The target was the 2'-5' RNA ligase from Deinococcus.

Target sequence: MTLYSVVAWPTAELGAWLRELQRRLGVSSYGDPHLNLRVPFDYAGDPKTLICEVRKILESQPPFQVEFLRWRHFPHVFFMEYTLSPALEEVHRRLIKVPGAPAGRYDGEHFIPHLSLAIGVCDWAEDALWRELEHLRPPQVRFEVRAASLTREGGGELQEIHTFPLGTRLPLEAQP

Starting minibinder sequence: SFLTEEEQKEAIRIEFQARGIPLTPEDVEEYFEIIIEASGQDPDSFTGEEFKAAIRELIYQLLG

Backbone model:
Amino acid sequence: MTLYSVVAWPTAELGAWLRELQRRLGVSSYGDPHLNLRVPFDYAGDPKTLICEVRKILESQPPFQVEFLRWRHFPHVFFMEYTLSPALEEVHRRLIKVPGAPAGRYDGEHFIPHLSLAIGVCDWAEDALWRELEHLRPPQVRFEVRAASLTREGGGELQEIHTFPLGTRLPLEAQP
Amino acid sequence: SFLTEEEQKEAIRIEFQARGIPLTPEDVEEYFEIIIEASGQDPDSFTGEEFKAAIRELIYQLLG
């Protein structure tokens, strides 16, 4: 089984801010900073078929804004939660219906849009880290998603398989 | 087959440990409650395979 995800990348400014924050705090997350539009899922089919299905969804999706909501803390895990806006919810809903990649129990109504800051934080550091983060505001509260990527996980890295510009295809009924 | 609650909690600990995250018993309790609440399902109603899948999917949500 191969784990794929569909991600939006932060702006260069936000991504650099997150990496510097990680460096300053001595924490790390999985891969480069990213916002999952669909969290990791198993897919056993042909990657080319998956690319085609994801393209249909992403290229017909108009670019949309995402907005920082709050920092979240789970045991050993810290992330920036984003608002599940109507546009984000809709693209997520379509992505979880891709054939051969059925939705998991935390998709749909339990989906938490987020950018990870820290995974595997030591017990002794958690309280101090939370105090540092809970009122911290990012340099950009909002950013526009103009492209998204299908990624594959392996060895602590996200391998970018294909990147799709958003809004480059009109709905199929509008094409000749 | 089914897992006892103790076995369910041990499965949580094992799955996080496999990802390099050693959970304390208190952490395991917190993740157990998260799984139960998000699933809307009594612990008794999970098969062992269903519960293990719920753990993996939580990890995908939080750690991916």
């Amino acid at each position: 089984m191969t784990l794929y995800s569909v991600v939006a990348w932060p702006t260069a400014e936000l991504g650099a801010w997150l990496r510097e924050l990680q460096r300053r705090l001595g924490v790390s997350s999985y891969g480069d900073p990213h916002l999952n539009l669909r969290v990791p899922f198993d897919y056993a089919g042909d990657p080319k078929t998956l690319i085609c299905e994801v393209r249909k969804i992403l290229e017909s999706q108009p670019p949309f804004q995402v907005e920082f909501l709050r920092w979240r803390h789970f045991p050993h895990v810290f992330f920036m939660e984003y608002t599940l806006s109507p546009a984000l919810e809709e693209v997520h809903r379509r992505l979880i219906k891709v054939p051969g990649a059925p939705a998991g129990r935390y998709d749909g109504e339990h989906f938490i849009p987020h950018l990870s800051l820290a995974i595997g934080v030591c017990d002794w550091a958690e309280d101090a880290l939370w105090r540092e983060l809970e009122h911290l505001r990012p340099p950009q509260v909002r950013f526009e998603v103009r492209a998204a990527s299908l990624t594959r996980e392996g060895g602590g890295e996200l391998q970018e398989i294909h990147t799709f510009p958003l809004g480059t295809r009109l709905p199929l009924e509008a094409q000749p | 087959s089914f897992l006892t609650e103790e076995e369910q909690k041990e499965a949580i600990r094992i799955e996080f440990q496999a990802r390099g995250i050693p959970l304390t018993p208190e952490d395991v309790e917190e993740y157990f409650e998260i799984i139960i609440e998000a699933s809307g399902q009594d612990p008794d109603s999970f098969t062992g395979e269903e519960f293990k899948a719920a753990i993996r999917e939580l990890i995908y949500q939080l750690l991916g």

All structures and effects on binding were computed from a model's assessment of the interface, and none was measured.

The first candidate carried E30T, in the binder's second helix, and it was predicted to improve binding. Both glutamate and threonine rested against target P75, while binder L63 lost its contact with target V77. A small, uncharged side chain may have suited the nonpolar proline ring better, though the contacts showed no clear gain. This candidate became the template, the design on which further swaps were made.

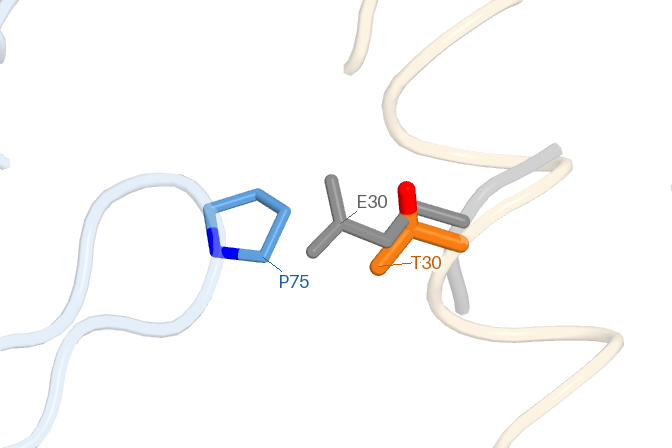
E30T beside target P75, with the old side chain in gray, the new one in orange and the target in blue. Throughout, dashed lines are the polar contacts of just the one model drawn; the discussion ignores those that don't recur across predictions.

Predicted binding verdict, I21R with E50K in the binder: worsened. The loop isoleucine had lain against target H76 and G120, whereas arginine only grazed target V77 and I119. In the third helix, position 50 lost its backbone hydrogen bond to target R105, and the binder's tail lost contacts with target H34 and I119. Losing a compact nonpolar contact and putting lysine near an arginine were both plausible costs. Neither swap was kept.

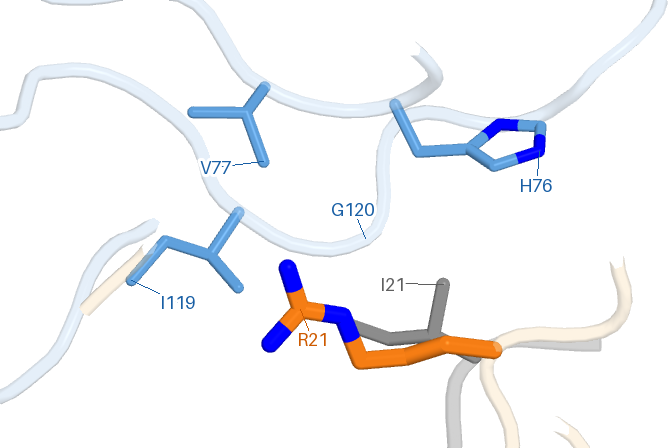
I21R with target H76, V77, I119 and G120.

In the A38V and A53D variant, modelled recognition of the target was better. Valine, in the second helix, kept alanine's contacts with target Y106 and H110, including the backbone hydrogen bond to H110, and also reached target R105. Binder S39 gained a hydrogen bond to that arginine. Position 53, in the third helix, stayed at the fringe of R105. Fuller packing by valine seemed the likelier cause, although this pair could not separate the swaps. Both entered the template.

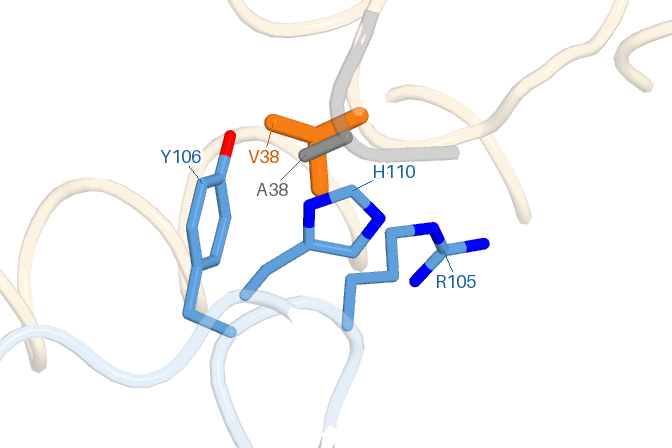
A38V with target R105, Y106 and H110.

Bottom line on P22N: predicted binding essentially unaffected. Proline and asparagine alike only brushed target H76 from a binder loop, so this side chain apparently had little to contribute. The template kept proline.

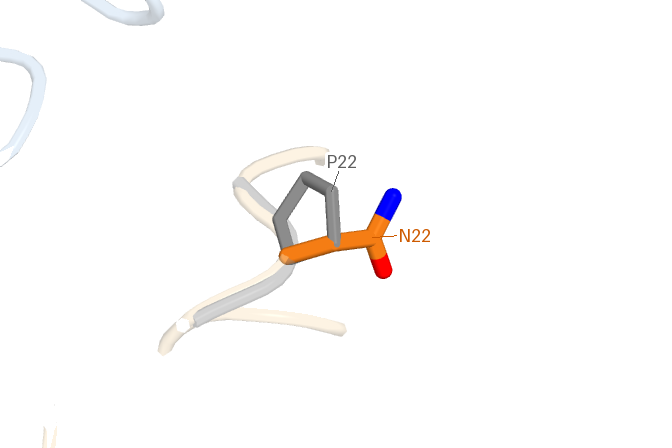
P22N, with no target residue close enough to be drawn.

The A54G variant showed poorer predicted binding. Alanine had sat against target R105, but glycine made only glancing contact with R105 and Y106. Binder S39 also lost its hydrogen bond to R105, though the backbone of binder E50 gained one. Removing the methyl group probably cost packing and may have loosened the third helix. Alanine stayed.

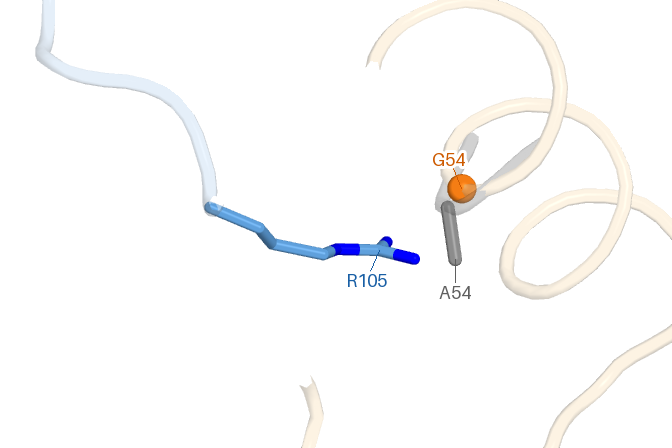
A54G beside target R105.

T24D with L58P was predicted to impair binding severely. Aspartate in the binder's loop brought a negative charge close to target D123, which threonine had scarcely met. Proline still touched target Y106, as leucine had, but it lacks the amide hydrogen needed within a helix. Binder V38 lost contact with target R105 and Y106, while binder Q41 and F46 moved onto Y106. This suggested a distorted fold, possibly compounded by charge repulsion, and the candidate was dropped.

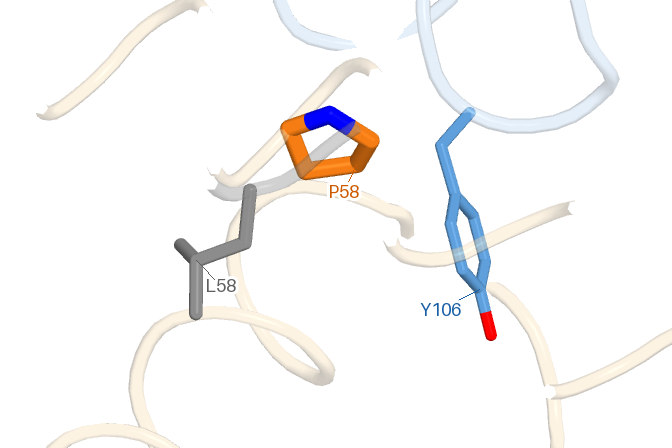
L58P beside target Y106.

Computed binding verdict, I21L with F46R in the binder: worsened. Leucine still reached target H76 but lost isoleucine's contact with G120. Loop residue F46 had been marginal to target R105, and arginine there found no lasting partner. Hydrogen bonds from binder D27, V38 and S39 to the target also disappeared. Either a poorer fit at 21 or lost support for the binder's fold at 46 could have been responsible. The template was unchanged.

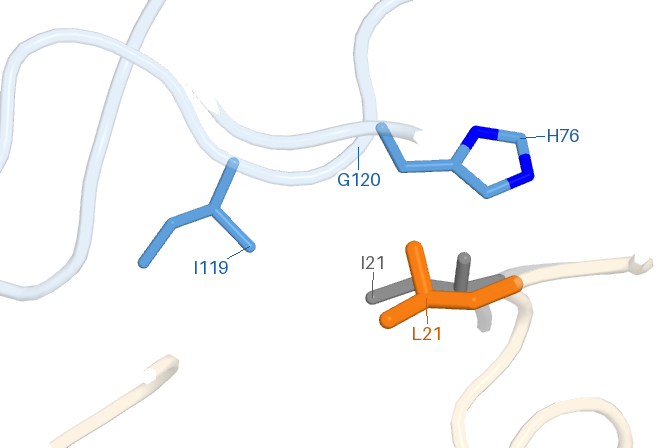
I21L with target H76, I119 and G120.

In the T30S and Y31F variant, predicted recognition of the target was poorer. Serine hardly reached target P75, which threonine had contacted. Phenylalanine remained against P75 but lost tyrosine's hydrogen bond to that residue's backbone, along with the contact with target F74. The swaps removed only a methyl and a hydroxyl from the second helix, yet either group may have helped hold this target loop. Both were discarded.

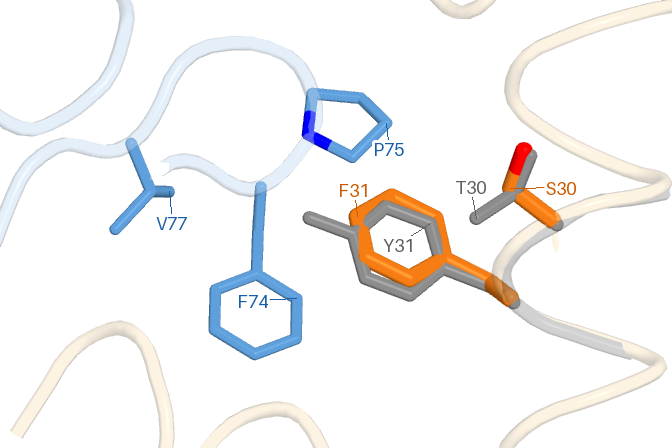
Y31F and T30S with target F74, P75 and V77.

Bottom line on V38A: poorer predicted binding. Alanine kept the contacts with target Y106 and H110 but no longer reached R105, and binder S39 lost its hydrogen bond to that arginine. Because binder D53 was still present, this reversal isolated valine as a contributor to the earlier gain, probably through its extra nonpolar surface. Valine stayed in the template.

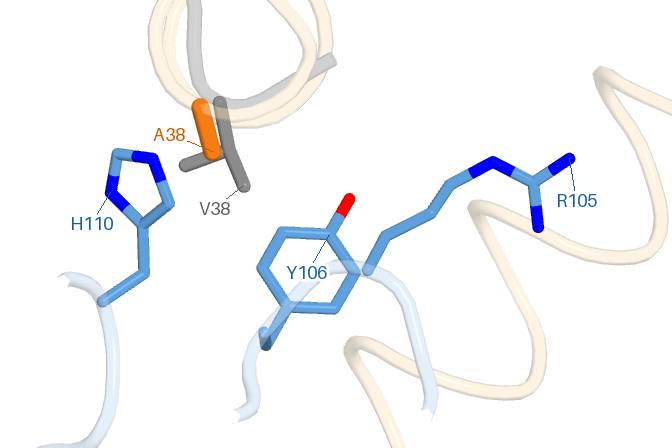
V38A with target R105, Y106 and H110.

The L58F and Q61N variant showed poorer modelled binding. In the third helix, phenylalanine added target F74 to leucine's contact with Y106. The shorter asparagine kept target V39 and the backbone hydrogen bond to H114 but fell short of Y106. Binder V38 lost its packing against target R105 and H110, and binder I21 left target G120. Crowding by the ring or the reduced reach at 61 may have outweighed the new contacts. Neither swap was retained.

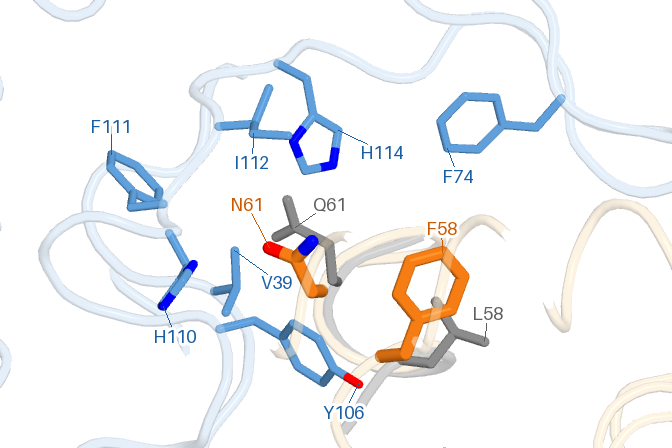
Q61N and L58F with target V39, F74, Y106, H110, F111, I112 and H114.

Y60W with G64T made little difference to predicted binding. Tryptophan covered target L3, P40 and D42 as tyrosine had, but without the hydrogen bond to D42. At the binder's C-terminus, threonine gained contact with target Y30 and P40, keeping the backbone hydrogen bond to target H34 and losing the one to N36. Gains and losses may have cancelled, and the template stood.

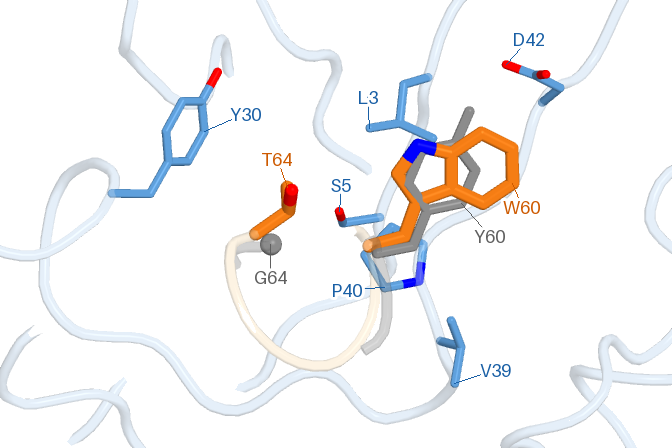
Y60W and G64T with target L3, S5, Y30, V39, P40 and D42.

Predicted binding verdict, Y31M with E50W in the binder: greatly worsened. Methionine touched target P75 but lost tyrosine's contact with F74 and its hydrogen bond to the P75 backbone. Position 50 went from skimming target R105 to lying against it with a backbone hydrogen bond, while binder S39 lost its bond to R105. The same tyrosine contacts had vanished with Y31F, which pointed toward position 31, although neither swap there was tested alone. The candidate was set aside.

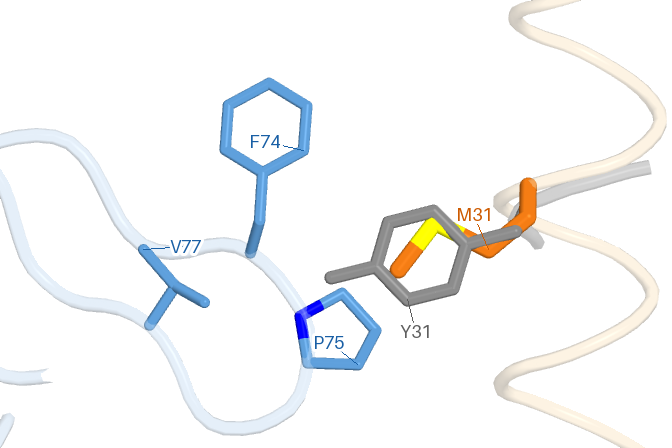
Y31M with target F74, P75 and V77.

In the V38F and Y60L variant, computed recognition of the target was poorer. Phenylalanine kept target Y106 and reached F74 and I112, but gave up R105, H110 and the backbone hydrogen bond to H110. Leucine only skimmed target L3 and P40 and lost D42 altogether. Position 38 may have become too bulky, or position 60 too small to span its patch. Both swaps were dropped.

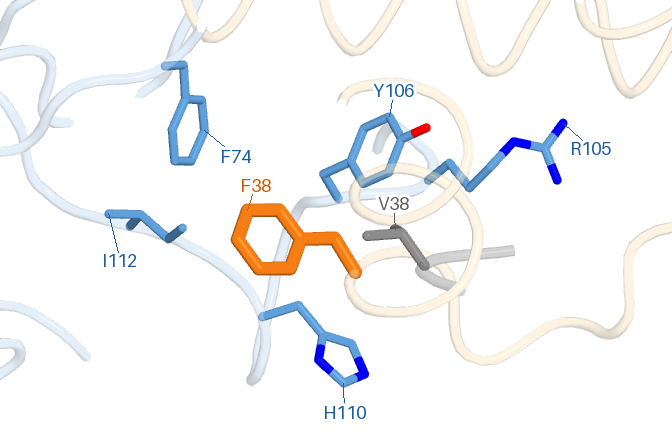
V38F with target F74, R105, Y106, H110 and I112.

Bottom line on L58M with L63E: poorer expected binding. Methionine preserved the contact with target Y106. Glutamate, at the end of the third helix, still met target I119 but placed a negative charge near target E153. Binder Y60 lost its packing against target D42, and binder G64 its hydrogen bond to target H34. Repulsion may have displaced the tail, though a cost from methionine could not be excluded. The template kept both leucines.

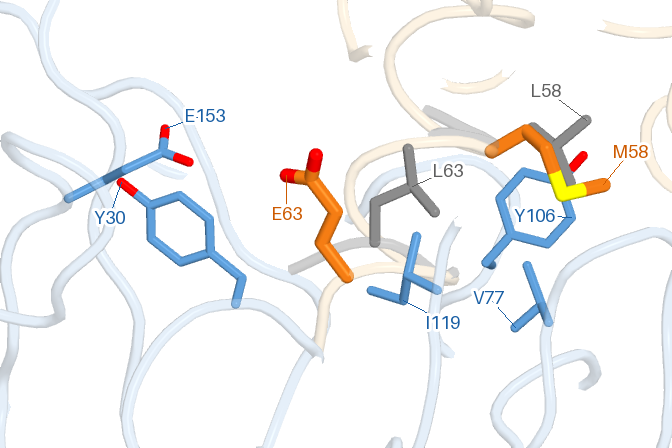
L63E and L58M with target Y30, V77, Y106, I119 and E153.

The L58I variant showed poorer predicted binding. Isoleucine touched target Y106 just as leucine had, and the losses lay elsewhere: the backbone hydrogen bond from binder V38 to target H110, and the packing of binder Y60 and Q61 against target D42 and V39, respectively. Leucine's particular shape probably helped seat the helices, consistent with the declines in the candidates carrying proline, phenylalanine or methionine there. Leucine was retained.

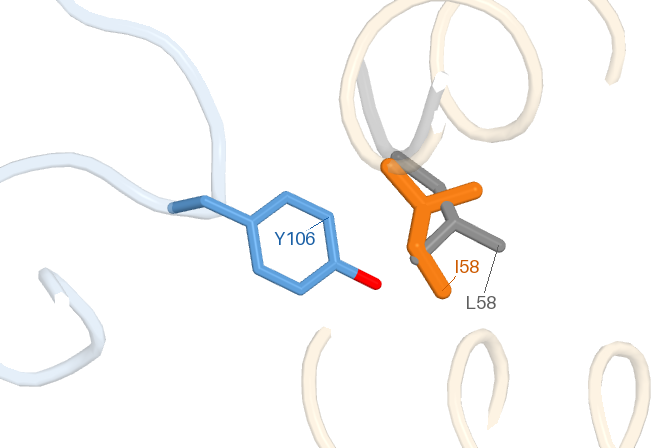
L58I beside target Y106.

I34Y with G64I was predicted to improve binding. Tyrosine in the second helix kept isoleucine's contact with target F74 and extended to Y106, bridging the aromatic rings. The terminal isoleucine lay against target L3, Y30 and P40, keeping the backbone hydrogen bond to target H34 but not N36. Binder S39 lost its hydrogen bond to target R105, so that bond was evidently dispensable. Added packing at either site could have explained the gain, and both swaps joined the template.

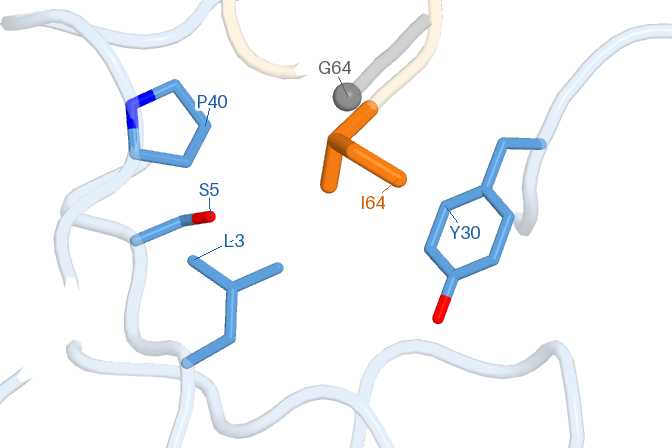
G64I with target L3, S5, Y30 and P40.

Modelled binding verdict, A54L with I64V in the binder: steady. Leucine kept alanine's contact with target R105 and its backbone hydrogen bond to Y106, and valine met the same target residues as isoleucine. Binder E57 lost its salt bridge to target R105, while binder R19 gained one to target E153. Both positions seemed to tolerate some change in nonpolar size, and the template was left as it was.

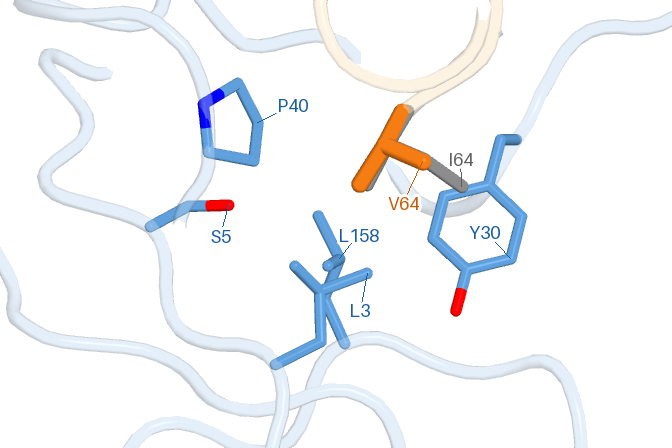
I64V with target L3, S5, Y30, P40 and L158.

The best design overall was the I34Y and G64I candidate, which also carried E30T, A38V and A53D. Its predicted binding was far better than that of the start, and its interface was modelled with confidence.

Final sequence: SFLTEEEQKEAIRIEFQARGIPLTPEDVETYFEYIIEVSGQDPDSFTGEEFKDAIRELIYQLLI

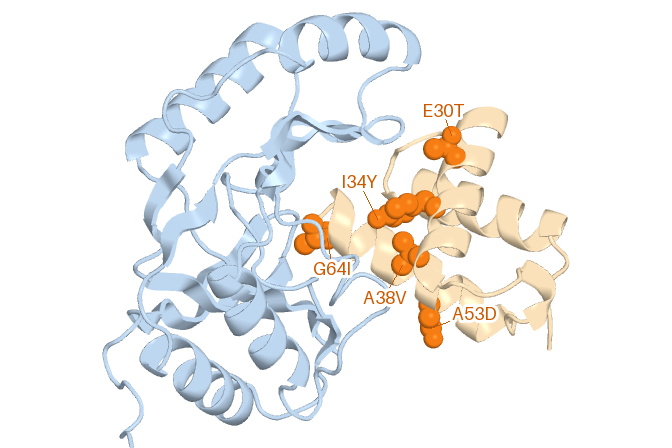
The final complex, with the target in pale blue, the binder in pale orange and side chains that differ from the start as orange spheres.

The predictions favored a binder that surrounded target Y106 with closely fitting side chains: valine at 38, leucine at 58 and, on evidence from paired swaps, tyrosine at 34 and glutamine at 61. Beside target R105, position 54 did better with alanine than glycine, and binder E57 supplied a salt bridge. Along target F74 to H76, the preferred binder residues were threonine at 30, tyrosine at 31 for its ring and hydroxyl, and isoleucine at 21. At the tail, the models favored an aromatic residue at 60 over target L3, P40 and D42, leucine at 63 against target I119, and a branched nonpolar residue at 64, although none of these was tested alone.

Predicted binding fell when leucine 58 was replaced, even by isoleucine, and when the binder lost side-chain contact at 38 or 54. Paired swaps also argued against removing tyrosine 31, putting a bulky ring at 38, or adding acidic residues near target D123 and E153.